Substitutions in an antibody Fv directed at a bacterial anti-sigma factor antagonist

The starting design was an antibody Fv modelled against a bacterial anti-sigma factor antagonist. All structures and binding effects described here were computed, and none was measured.

Target sequence: MEISSHPAGHDVVVIALREANLDASNVREFKETVQALVGPTATRVVFDLQGVKFIDSSGLGALISCLRQLNARRGDLRLCNLTPTVQALLALMRMNRVFQIFPDRQDAIASFG

Starting design: VH: EVQLVESGGGLVQPGGSLRLSCATSGYTFSNGAFHWVRQAPGKGLEWVASIDAYDGTINYNQRFKGRFTISLDKSKRTAYLQMNSLRAEDTAVYYCASFQSYNQYYWGQGTLVTVSS VL: DIQMTQSPSSLSASVGDRVTITCRASQSVSYIELDFLHWYQQKPGKAPKVLISYASSLQSGVPSRFSGSGSGTDFTLTISSLQPEDFATYYCQHGDGLKWTFGQGTKVEIK

Computed backbone of the complex, before any changes:
Amino acid sequence: MEISSHPAGHDVVVIALREANLDASNVREFKETVQALVGPTATRVVFDLQGVKFIDSSGLGALISCLRQLNARRGDLRLCNLTPTVQALLALMRMNRVFQIFPDRQDAIASFG
Amino acid sequence: EVQLVESGGGLVQPGGSLRLSCATSGYTFSNGAFHWVRQAPGKGLEWVASIDAYDGTINYNQRFKGRFTISLDKSKRTAYLQMNSLRAEDTAVYYCASFQSYNQYYWGQGTLVTVSS
Amino acid sequence: DIQMTQSPSSLSASVGDRVTITCRASQSVSYIELDFLHWYQQKPGKAPKVLISYASSLQSGVPSRFSGSGSGTDFTLTISSLQPEDFATYYCQHGDGLKWTFGQGTKVEIK
Repeated sequence: MEISSHPAGHDVVVIALREANLDASNVREFKETVQALVGPTATRVVFDLQGVKFIDSSGLGALISCLRQLNARRGDLRLCNLTPTVQALLALMRMNRVFQIFPDRQDAIASFG
Repeated sequence: EVQLVESGGGLVQPGGSLRLSCATSGYTFSNGAFHWVRQAPGKGLEWVASIDAYDGTINYNQRFKGRFTISLDKSKRTAYLQMNSLRAEDTAVYYCASFQSYNQYYWGQGTLVTVSS
Repeated sequence: DIQMTQSPSSLSASVGDRVTITCRASQSVSYIELDFLHWYQQKPGKAPKVLISYASSLQSGVPSRFSGSGSGTDFTLTISSLQPEDFATYYCQHGDGLKWTFGQGTKVEIK
């Protein structure tokens, strides 16, 4: 799984997923990796989904789990760089009003400031 | 901070028209929705209409379709409710609400509309 | 369209009492591990305030004596120890896509 993390301004951790999909085929590895990258103390997380072409209900469930964990410690999960296909999928699945979504990484990071 | 401020309420005769405005400030939003909710004196909350700021999708409570029109001006960051053919039962406080995400919900203070001869 | 039915319509309770309010949806409001059911508090002359989103998520600044539970069609708001400032009307609300439906409200009065 191609995934990376970078610290950014405003105490944000940026997580970049460089896979074509987030679905049942890779969701377990995704959850484990994100938990390690976020750790016990991060509260401000941006997921950069550039190049992701498909997310199924398992993938959305993983993002929702991360969002809930961050919200429980008074943090948040914000998304950026959604492809038009993924943005349409989120709207169809009623998730476009669950996550804050930004056009690019810089806007998402600044939203925490 | 996020602020929603309603305006345009007042006294109007039956059959008249009013346009309510909901001016917003202090937030970055691209995917939120705006809602109008009303409350008649001594009554519960009643949803009126919504507009999605991202794609412009509009929904109405069927009770108001045809008489009320919701719209959005993104450049002014303002939502509108055009109310036509007003009746005494439309007397209420009208609230603007916007929710942006899982944990970001905002309400204005309301504007009173009184429909009376 | 989904109907939201609250119970009771009103109640009287003393400071320190545990209060429960129920909300039933006419069909499931659950979707992809979320329940699209929210709880509001409204004091006279004031706008509604969100207490709990998505059945159980406590909003920032809301006292921990408030909690929400349930899933699917049956939901409960609990105030574990009623305080004088909790005298208000409480609403459940379903928000699915762009459409909202409110329950009829539950007025909580202090004896």

Residues are numbered sequentially along each chain, without an antibody numbering scheme. The Fv sat across a target helix and a neighbouring loop. Light-chain Y31, I32 and L34 covered a hydrophobic patch formed by target L60, I64, M93, M95 and V98. Heavy-chain Y102 lay against target L67, N71 and V98. Two salt bridges joined heavy-chain D52 to target R97 and light-chain D96 to target R94. Each mutant was built on, and compared with, the best design so far, called the template.

1. Heavy-chain G32A and F99I, with light-chain S57G, improved predicted binding, and this mutant became the template. In CDR-H1, A32 and its neighbour N31 each gained a backbone hydrogen bond to target R97. Alanine is less flexible than glycine and may have steadied the loop, although no substitution was tested alone. Heavy-chain I99 only grazed R97, as phenylalanine had, and light-chain G57 came just within reach of target N71.

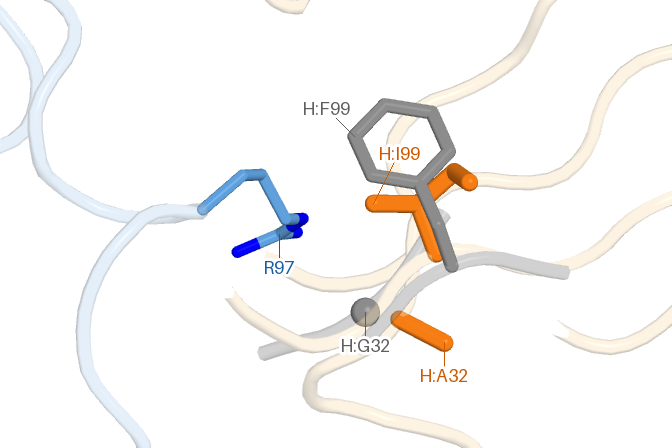
Heavy-chain G32A and F99I beside target R97, with old side chains in gray, new ones in orange and target residues in blue. The close-ups each come from a single predicted structure, whose polar contacts are dashed; the text goes by what most predictions agree on, which may be fewer bonds.

2. Heavy-chain Y102W and N103F, with light-chain L34P, were predicted to diminish binding sharply, and the template was kept. The mutant could not be placed confidently on the target. Heavy-chain Y102 and light-chain L34 had both packed against target V98, and Y102 had also hydrogen-bonded to it, backbone to backbone. Larger rings may have crowded CDR-H3, or proline may have distorted CDR-L1.

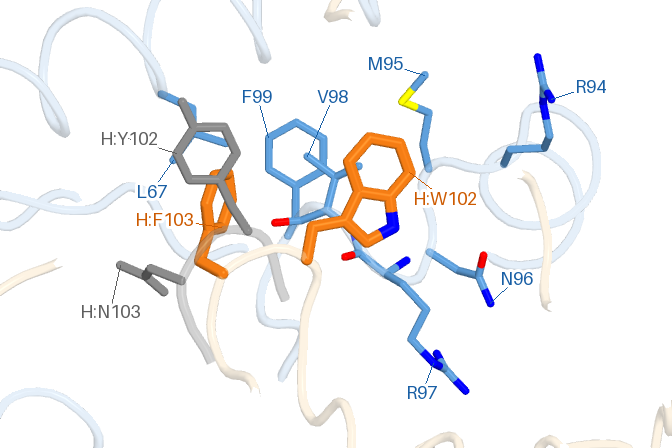
Heavy-chain Y102W and N103F, laid onto the template's pose near target L67 and the R94–F99 loop.

3. With heavy-chain Q100Y and light-chain L58M and D96E, predicted binding was essentially unchanged, so the template stayed. Heavy-chain Y100 gained packing against target Q100, and light-chain M58 against target R74. Light-chain E96 kept the salt bridge to target R94, suggesting that either acidic side chain could reach it. Elsewhere, light-chain F36 met target M95 while light-chain Y54 left target V98. The added contacts brought no net benefit.

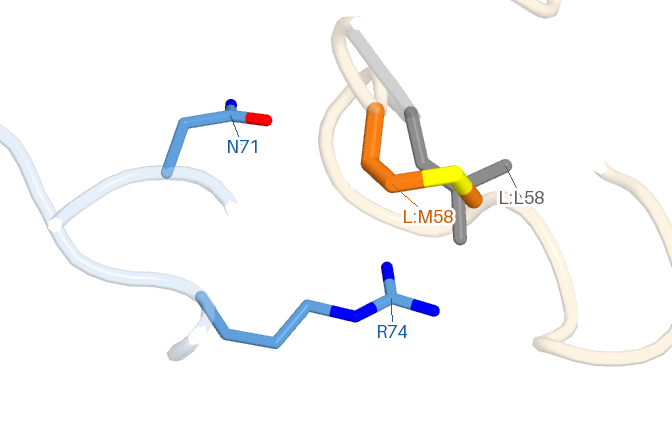
Light-chain L58M beside target N71 and R74.

4. The mutant carrying heavy-chain Q100L and light-chain D96N came out behind in the prediction and was dropped. Heavy-chain L100 remained peripheral, like the glutamine before it. In CDR-L3, neutral N96 lost the salt bridge and packing that aspartate had made with target R94, and light-chain Y31 also lost hold of that arginine. Since glutamate had been tolerated here, the missing charge was the likelier cause.

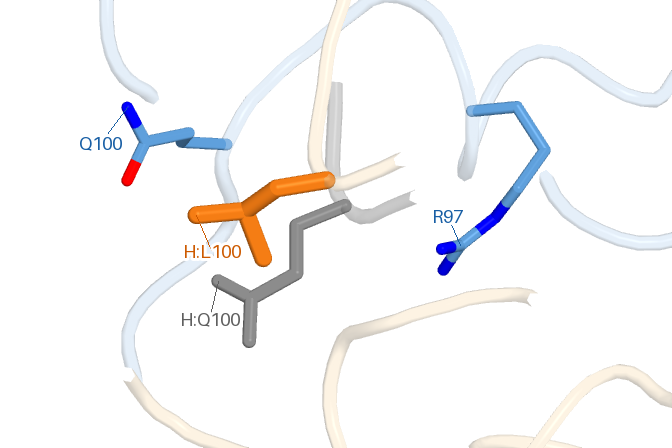
Heavy-chain Q100L near target R97 and Q100.

5. Heavy-chain D52W and Y54W, together with light-chain Y54D, gave a large predicted loss and were not retained. No reliable binding geometry emerged. In the template, heavy-chain D52 had paired with target R97, heavy-chain Y54 had rested on target Q87, and light-chain Y54 on target V98. Two tryptophans may have overfilled CDR-H2, and an aspartate would be a poor partner for a hydrophobic valine.

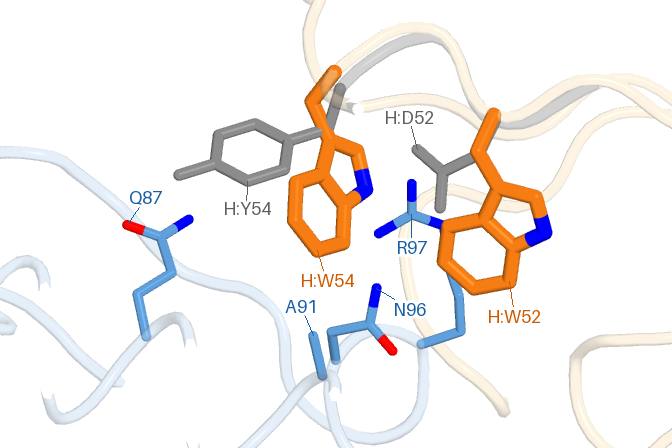
Heavy-chain D52W and Y54W, laid onto the template's pose near target Q87, A91, N96 and R97.

6. For heavy-chain S101N with light-chain L34Y and L58V, predicted affinity was much lower, and the template stood. The placement of the Fv became uncertain. Light-chain L34 had fitted among target I64, M95 and V98, where a longer, more polar tyrosine may have lacked room. Heavy-chain S101 had lain against target Q100, and light-chain L58 had made a backbone hydrogen bond to target N71, so either of those changes could also have contributed.

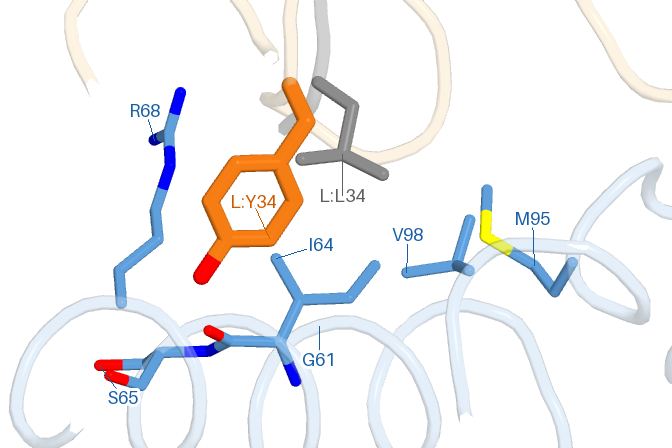
Light-chain L34Y, laid onto the template's pose among target G61, I64, S65, R68, M95 and V98.

7. Heavy-chain N103S and Y105F were predicted to boost binding, and both entered the template. Neither CDR-H3 residue bound the target closely: S103 brushed target D76 and Q100, and F105, like the tyrosine, made no lasting contact. However, heavy-chain S101 gained a backbone hydrogen bond to target R97, light-chain F36 packed against target M95, and light-chain S56 hydrogen-bonded to target R68. Heavy-chain Y54 lost its packing on target Q87. The benefit was probably indirect, through the seating of the loops.

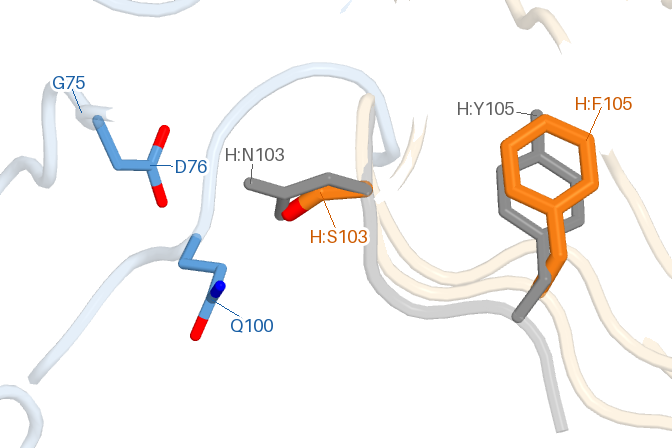
Heavy-chain N103S and Y105F near target G75, D76 and Q100.

8. Combining heavy-chain A33Q and Q104Y with light-chain E33F greatly reduced predicted binding, and the mutant was set aside. It gave no dependable model of the complex. Heavy-chain A33 had packed against target R97, heavy-chain Q104 had hydrogen-bonded to target Q100, and light-chain E33 had lain over target G61. All three replacements were larger, so crowding was plausible, but its source could not be located.

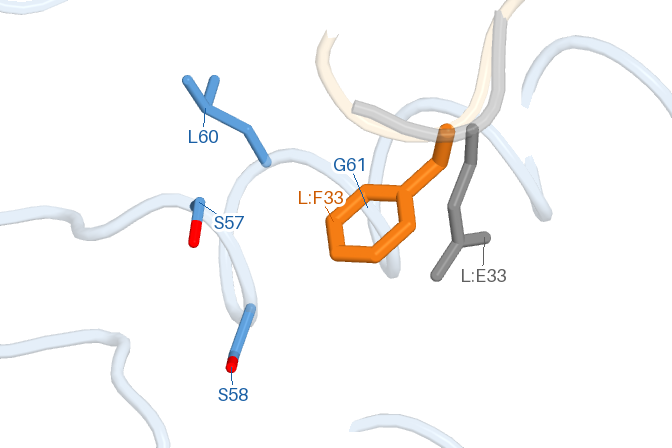
Light-chain E33F, laid onto the template's pose near target S57, S58, L60 and G61.

9. Heavy-chain Y102H with light-chain F36L and S56W came out about level in the prediction, leaving the template in place. The smaller ring of H102 kept its contacts with target L67 and V98 and added a hydrogen bond to target D76, but no longer packed against R68 or N71. Light-chain W56 covered those two residues instead of hydrogen-bonding to R68, while light-chain L36 lost contact with target M95. Gains and losses apparently cancelled.

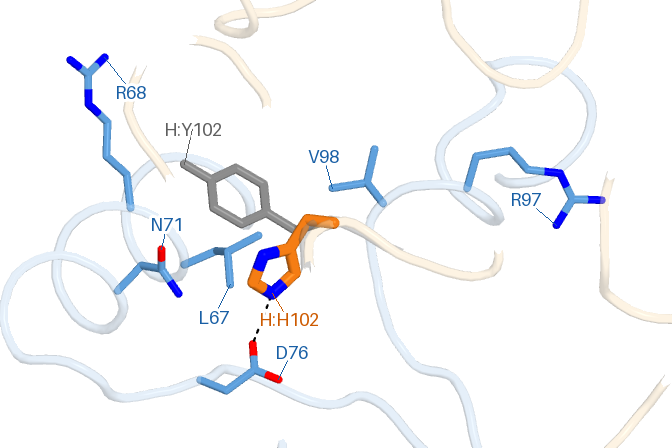
Heavy-chain Y102H among target L67, R68, N71, D76, R97 and V98.

10. Heavy-chain N31D and Y102R, with light-chain G57S, fell far behind in the prediction and were not carried forward. The complex could not be modelled with confidence. Heavy-chain N31 had made a backbone hydrogen bond to target R97, and light-chain G57 had been marginal. Heavy-chain R102 was the chief suspect, because it replaced a well-packed ring with a flexible positive side chain where tyrosine had lain against target R68.

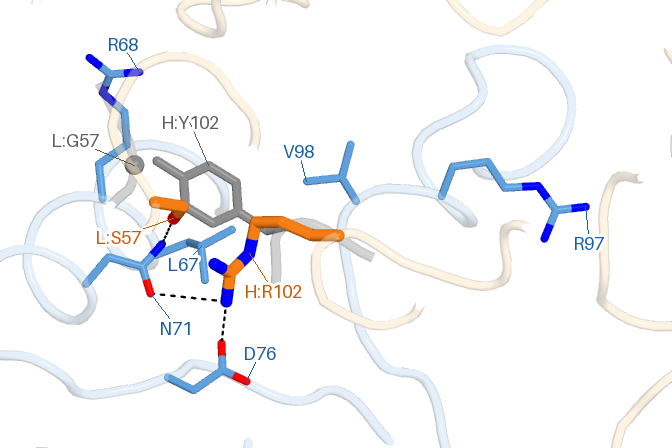
Heavy-chain Y102R and light-chain G57S near target L67, R68, N71, D76, R97 and V98.

11. Predicted affinity was far lower with heavy-chain Y102I and Q104E plus light-chain E33I, and the template was retained. Heavy-chain I102 kept the backbone bond to target V98 but packed only against L67, suggesting that a branched side chain could not replace the ring's broad surface. Heavy-chain E104 still hydrogen-bonded to target Q100 but lost its packing there. Light-chain I33 gained target I64 but lost the backbone bond to R68, and light-chain S56 also released that arginine.

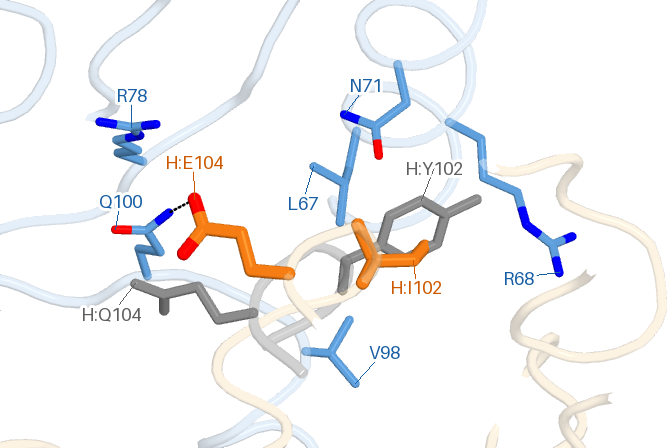
Heavy-chain Y102I and Q104E near target L67, R68, N71, R78, V98 and Q100.

12. Heavy-chain A33L and D52I, with light-chain S56D, left predicted binding about the same and were not adopted. Heavy-chain L33 packed against target R97 as alanine had. Heavy-chain I52 gave up the salt bridge to R97, while light-chain D56 turned a hydrogen bond with target R68 into a salt bridge. One ion pair may have compensated for the other; in this combination, at least, heavy-chain D52 was dispensable.

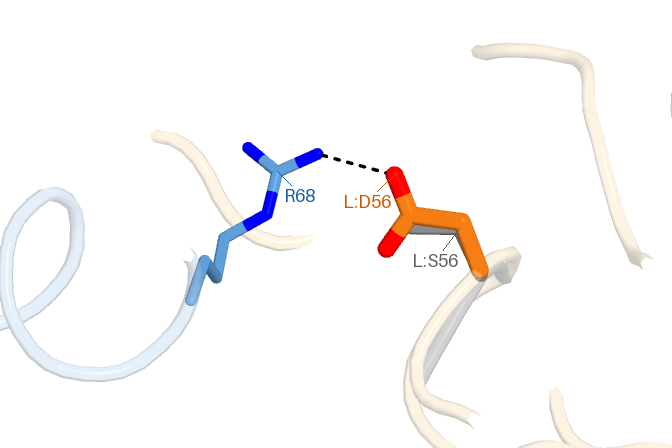
Light-chain S56D beside target R68.

13. Heavy-chain N31D and A32Y, with light-chain L58Q, produced a predicted gain, and the mutant became the template. In CDR-L2, Q58 kept the backbone bond to target N71, added hydrogen bonds to R74 and the backbone of A72, and packed against R74. An amide offered polar contacts that leucine could not, making it the likeliest contributor. Heavy-chain D31 kept the backbone bond to target R97, suggesting that N31D alone had not spoiled mutant 10. Heavy-chain Y32 only grazed R97, and light-chain S56 lost its bond to target R68.

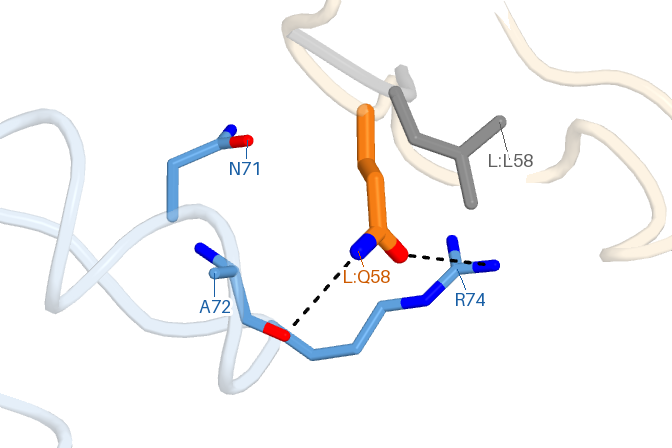
Light-chain L58Q beside target N71, A72 and R74.

14. Light-chain I32F and G57S were predicted to diminish binding greatly, so the template stayed. F32 touched the same target residues as isoleucine: S57, L60, M93 and M95. Light-chain S57 gained a hydrogen bond to target N71, but neighbouring Q58 lost its own, and light-chain Y31 and E33 slipped off target M95 and G61, respectively. Other contacts formed with target V98 and Q100. The loops may have shifted, but the contacts did not explain so large a loss.

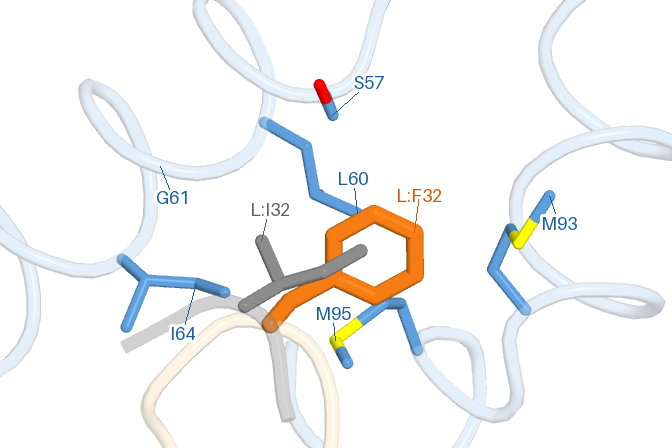
Light-chain I32F among target S57, L60, G61, I64, M93 and M95.

15. Heavy-chain S101D with light-chain Y54F and L98I brought a steep predicted loss and was discarded. No trustworthy arrangement of the complex was found, although all three original residues had touched the target only lightly. The light-chain substitutions were conservative. Heavy-chain D101, however, placed a charge beside target residues R97 to Q100, where little room may have been available for anything larger than serine.

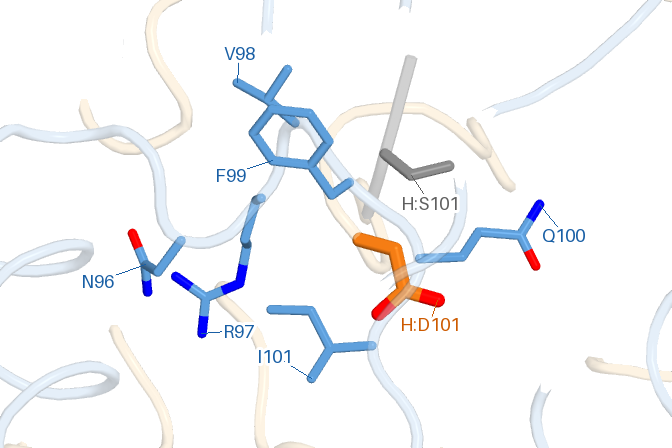
Heavy-chain S101D, laid onto the template's pose alongside target N96 to I101.

16. With light-chain G57T and Q58N, predicted binding was reduced, and the template was kept. Neither new residue held a contact with the target. The bonds from Q58 to target N71, A72 and R74 vanished, as did the backbone bond from light-chain Q59 to R74. Asparagine, one carbon shorter than glutamine, may have fallen short, or threonine may have bent CDR-L2 away.

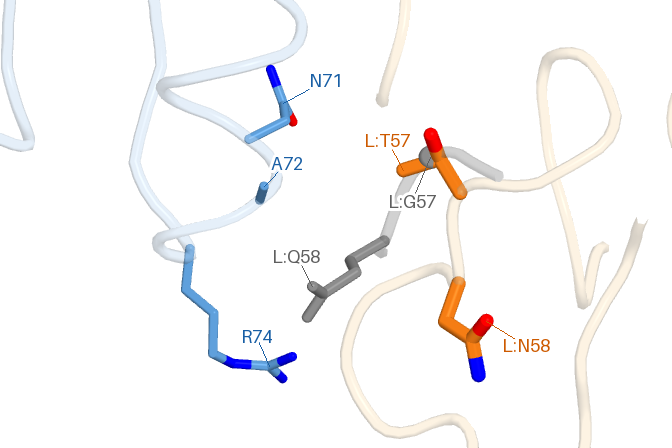
Light-chain G57T and Q58N near target N71, A72 and R74.

The best design was mutant 13, which had a confidently modelled interface and far better predicted binding than the start. It carried heavy-chain N31D, G32Y, F99I, N103S and Y105F, and light-chain S57G and L58Q.

Final design: VH: EVQLVESGGGLVQPGGSLRLSCATSGYTFSDYAFHWVRQAPGKGLEWVASIDAYDGTINYNQRFKGRFTISLDKSKRTAYLQMNSLRAEDTAVYYCASIQSYSQFYWGQGTLVTVSS VL: DIQMTQSPSSLSASVGDRVTITCRASQSVSYIELDFLHWYQQKPGKAPKVLISYASGQQSGVPSRFSGSGSGTDFTLTISSLQPEDFATYYCQHGDGLKWTFGQGTKVEIK

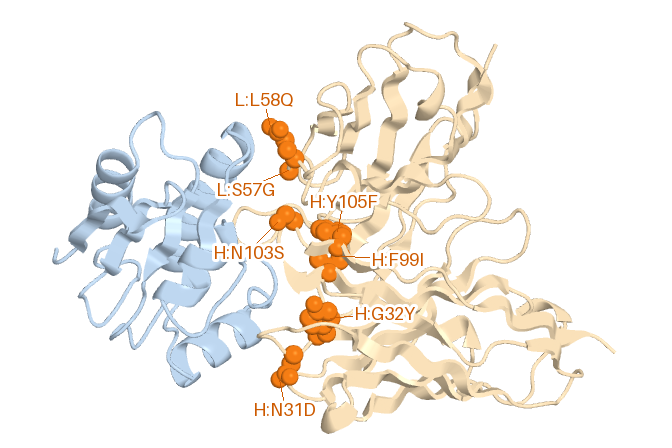
The whole final complex, with the target in pale blue, the Fv in pale orange and side chains that differ from the start as orange spheres.

The predictions favored a binder that covered the target's hydrophobic patch around L60, I64, M93 and M95 with light-chain Y31, I32, L34 and F36, with medium-sized aliphatic side chains at 32 and 34. Heavy-chain 102 suited a single ring against target L67, backed by a backbone bond to V98: tyrosine served, and histidine was tolerated alongside light-chain W56. At the polar edges, the predictions favored an acid at light-chain 96 for target R94, and glutamine at light-chain 58, next to a glycine, for target N71, A72 and R74. Target R97 was held by heavy-chain D31, A33 and D52, although its salt bridge appeared replaceable.

The predictions argued against tryptophan, arginine or isoleucine at heavy-chain 102, asparagine or aspartate in place of heavy-chain S101, and a neutral amide at light-chain 96. They also disfavored new aromatic rings at light-chain 32 to 34 and proline at 34. Because every mutant combined substitutions, these preferences remain inferences.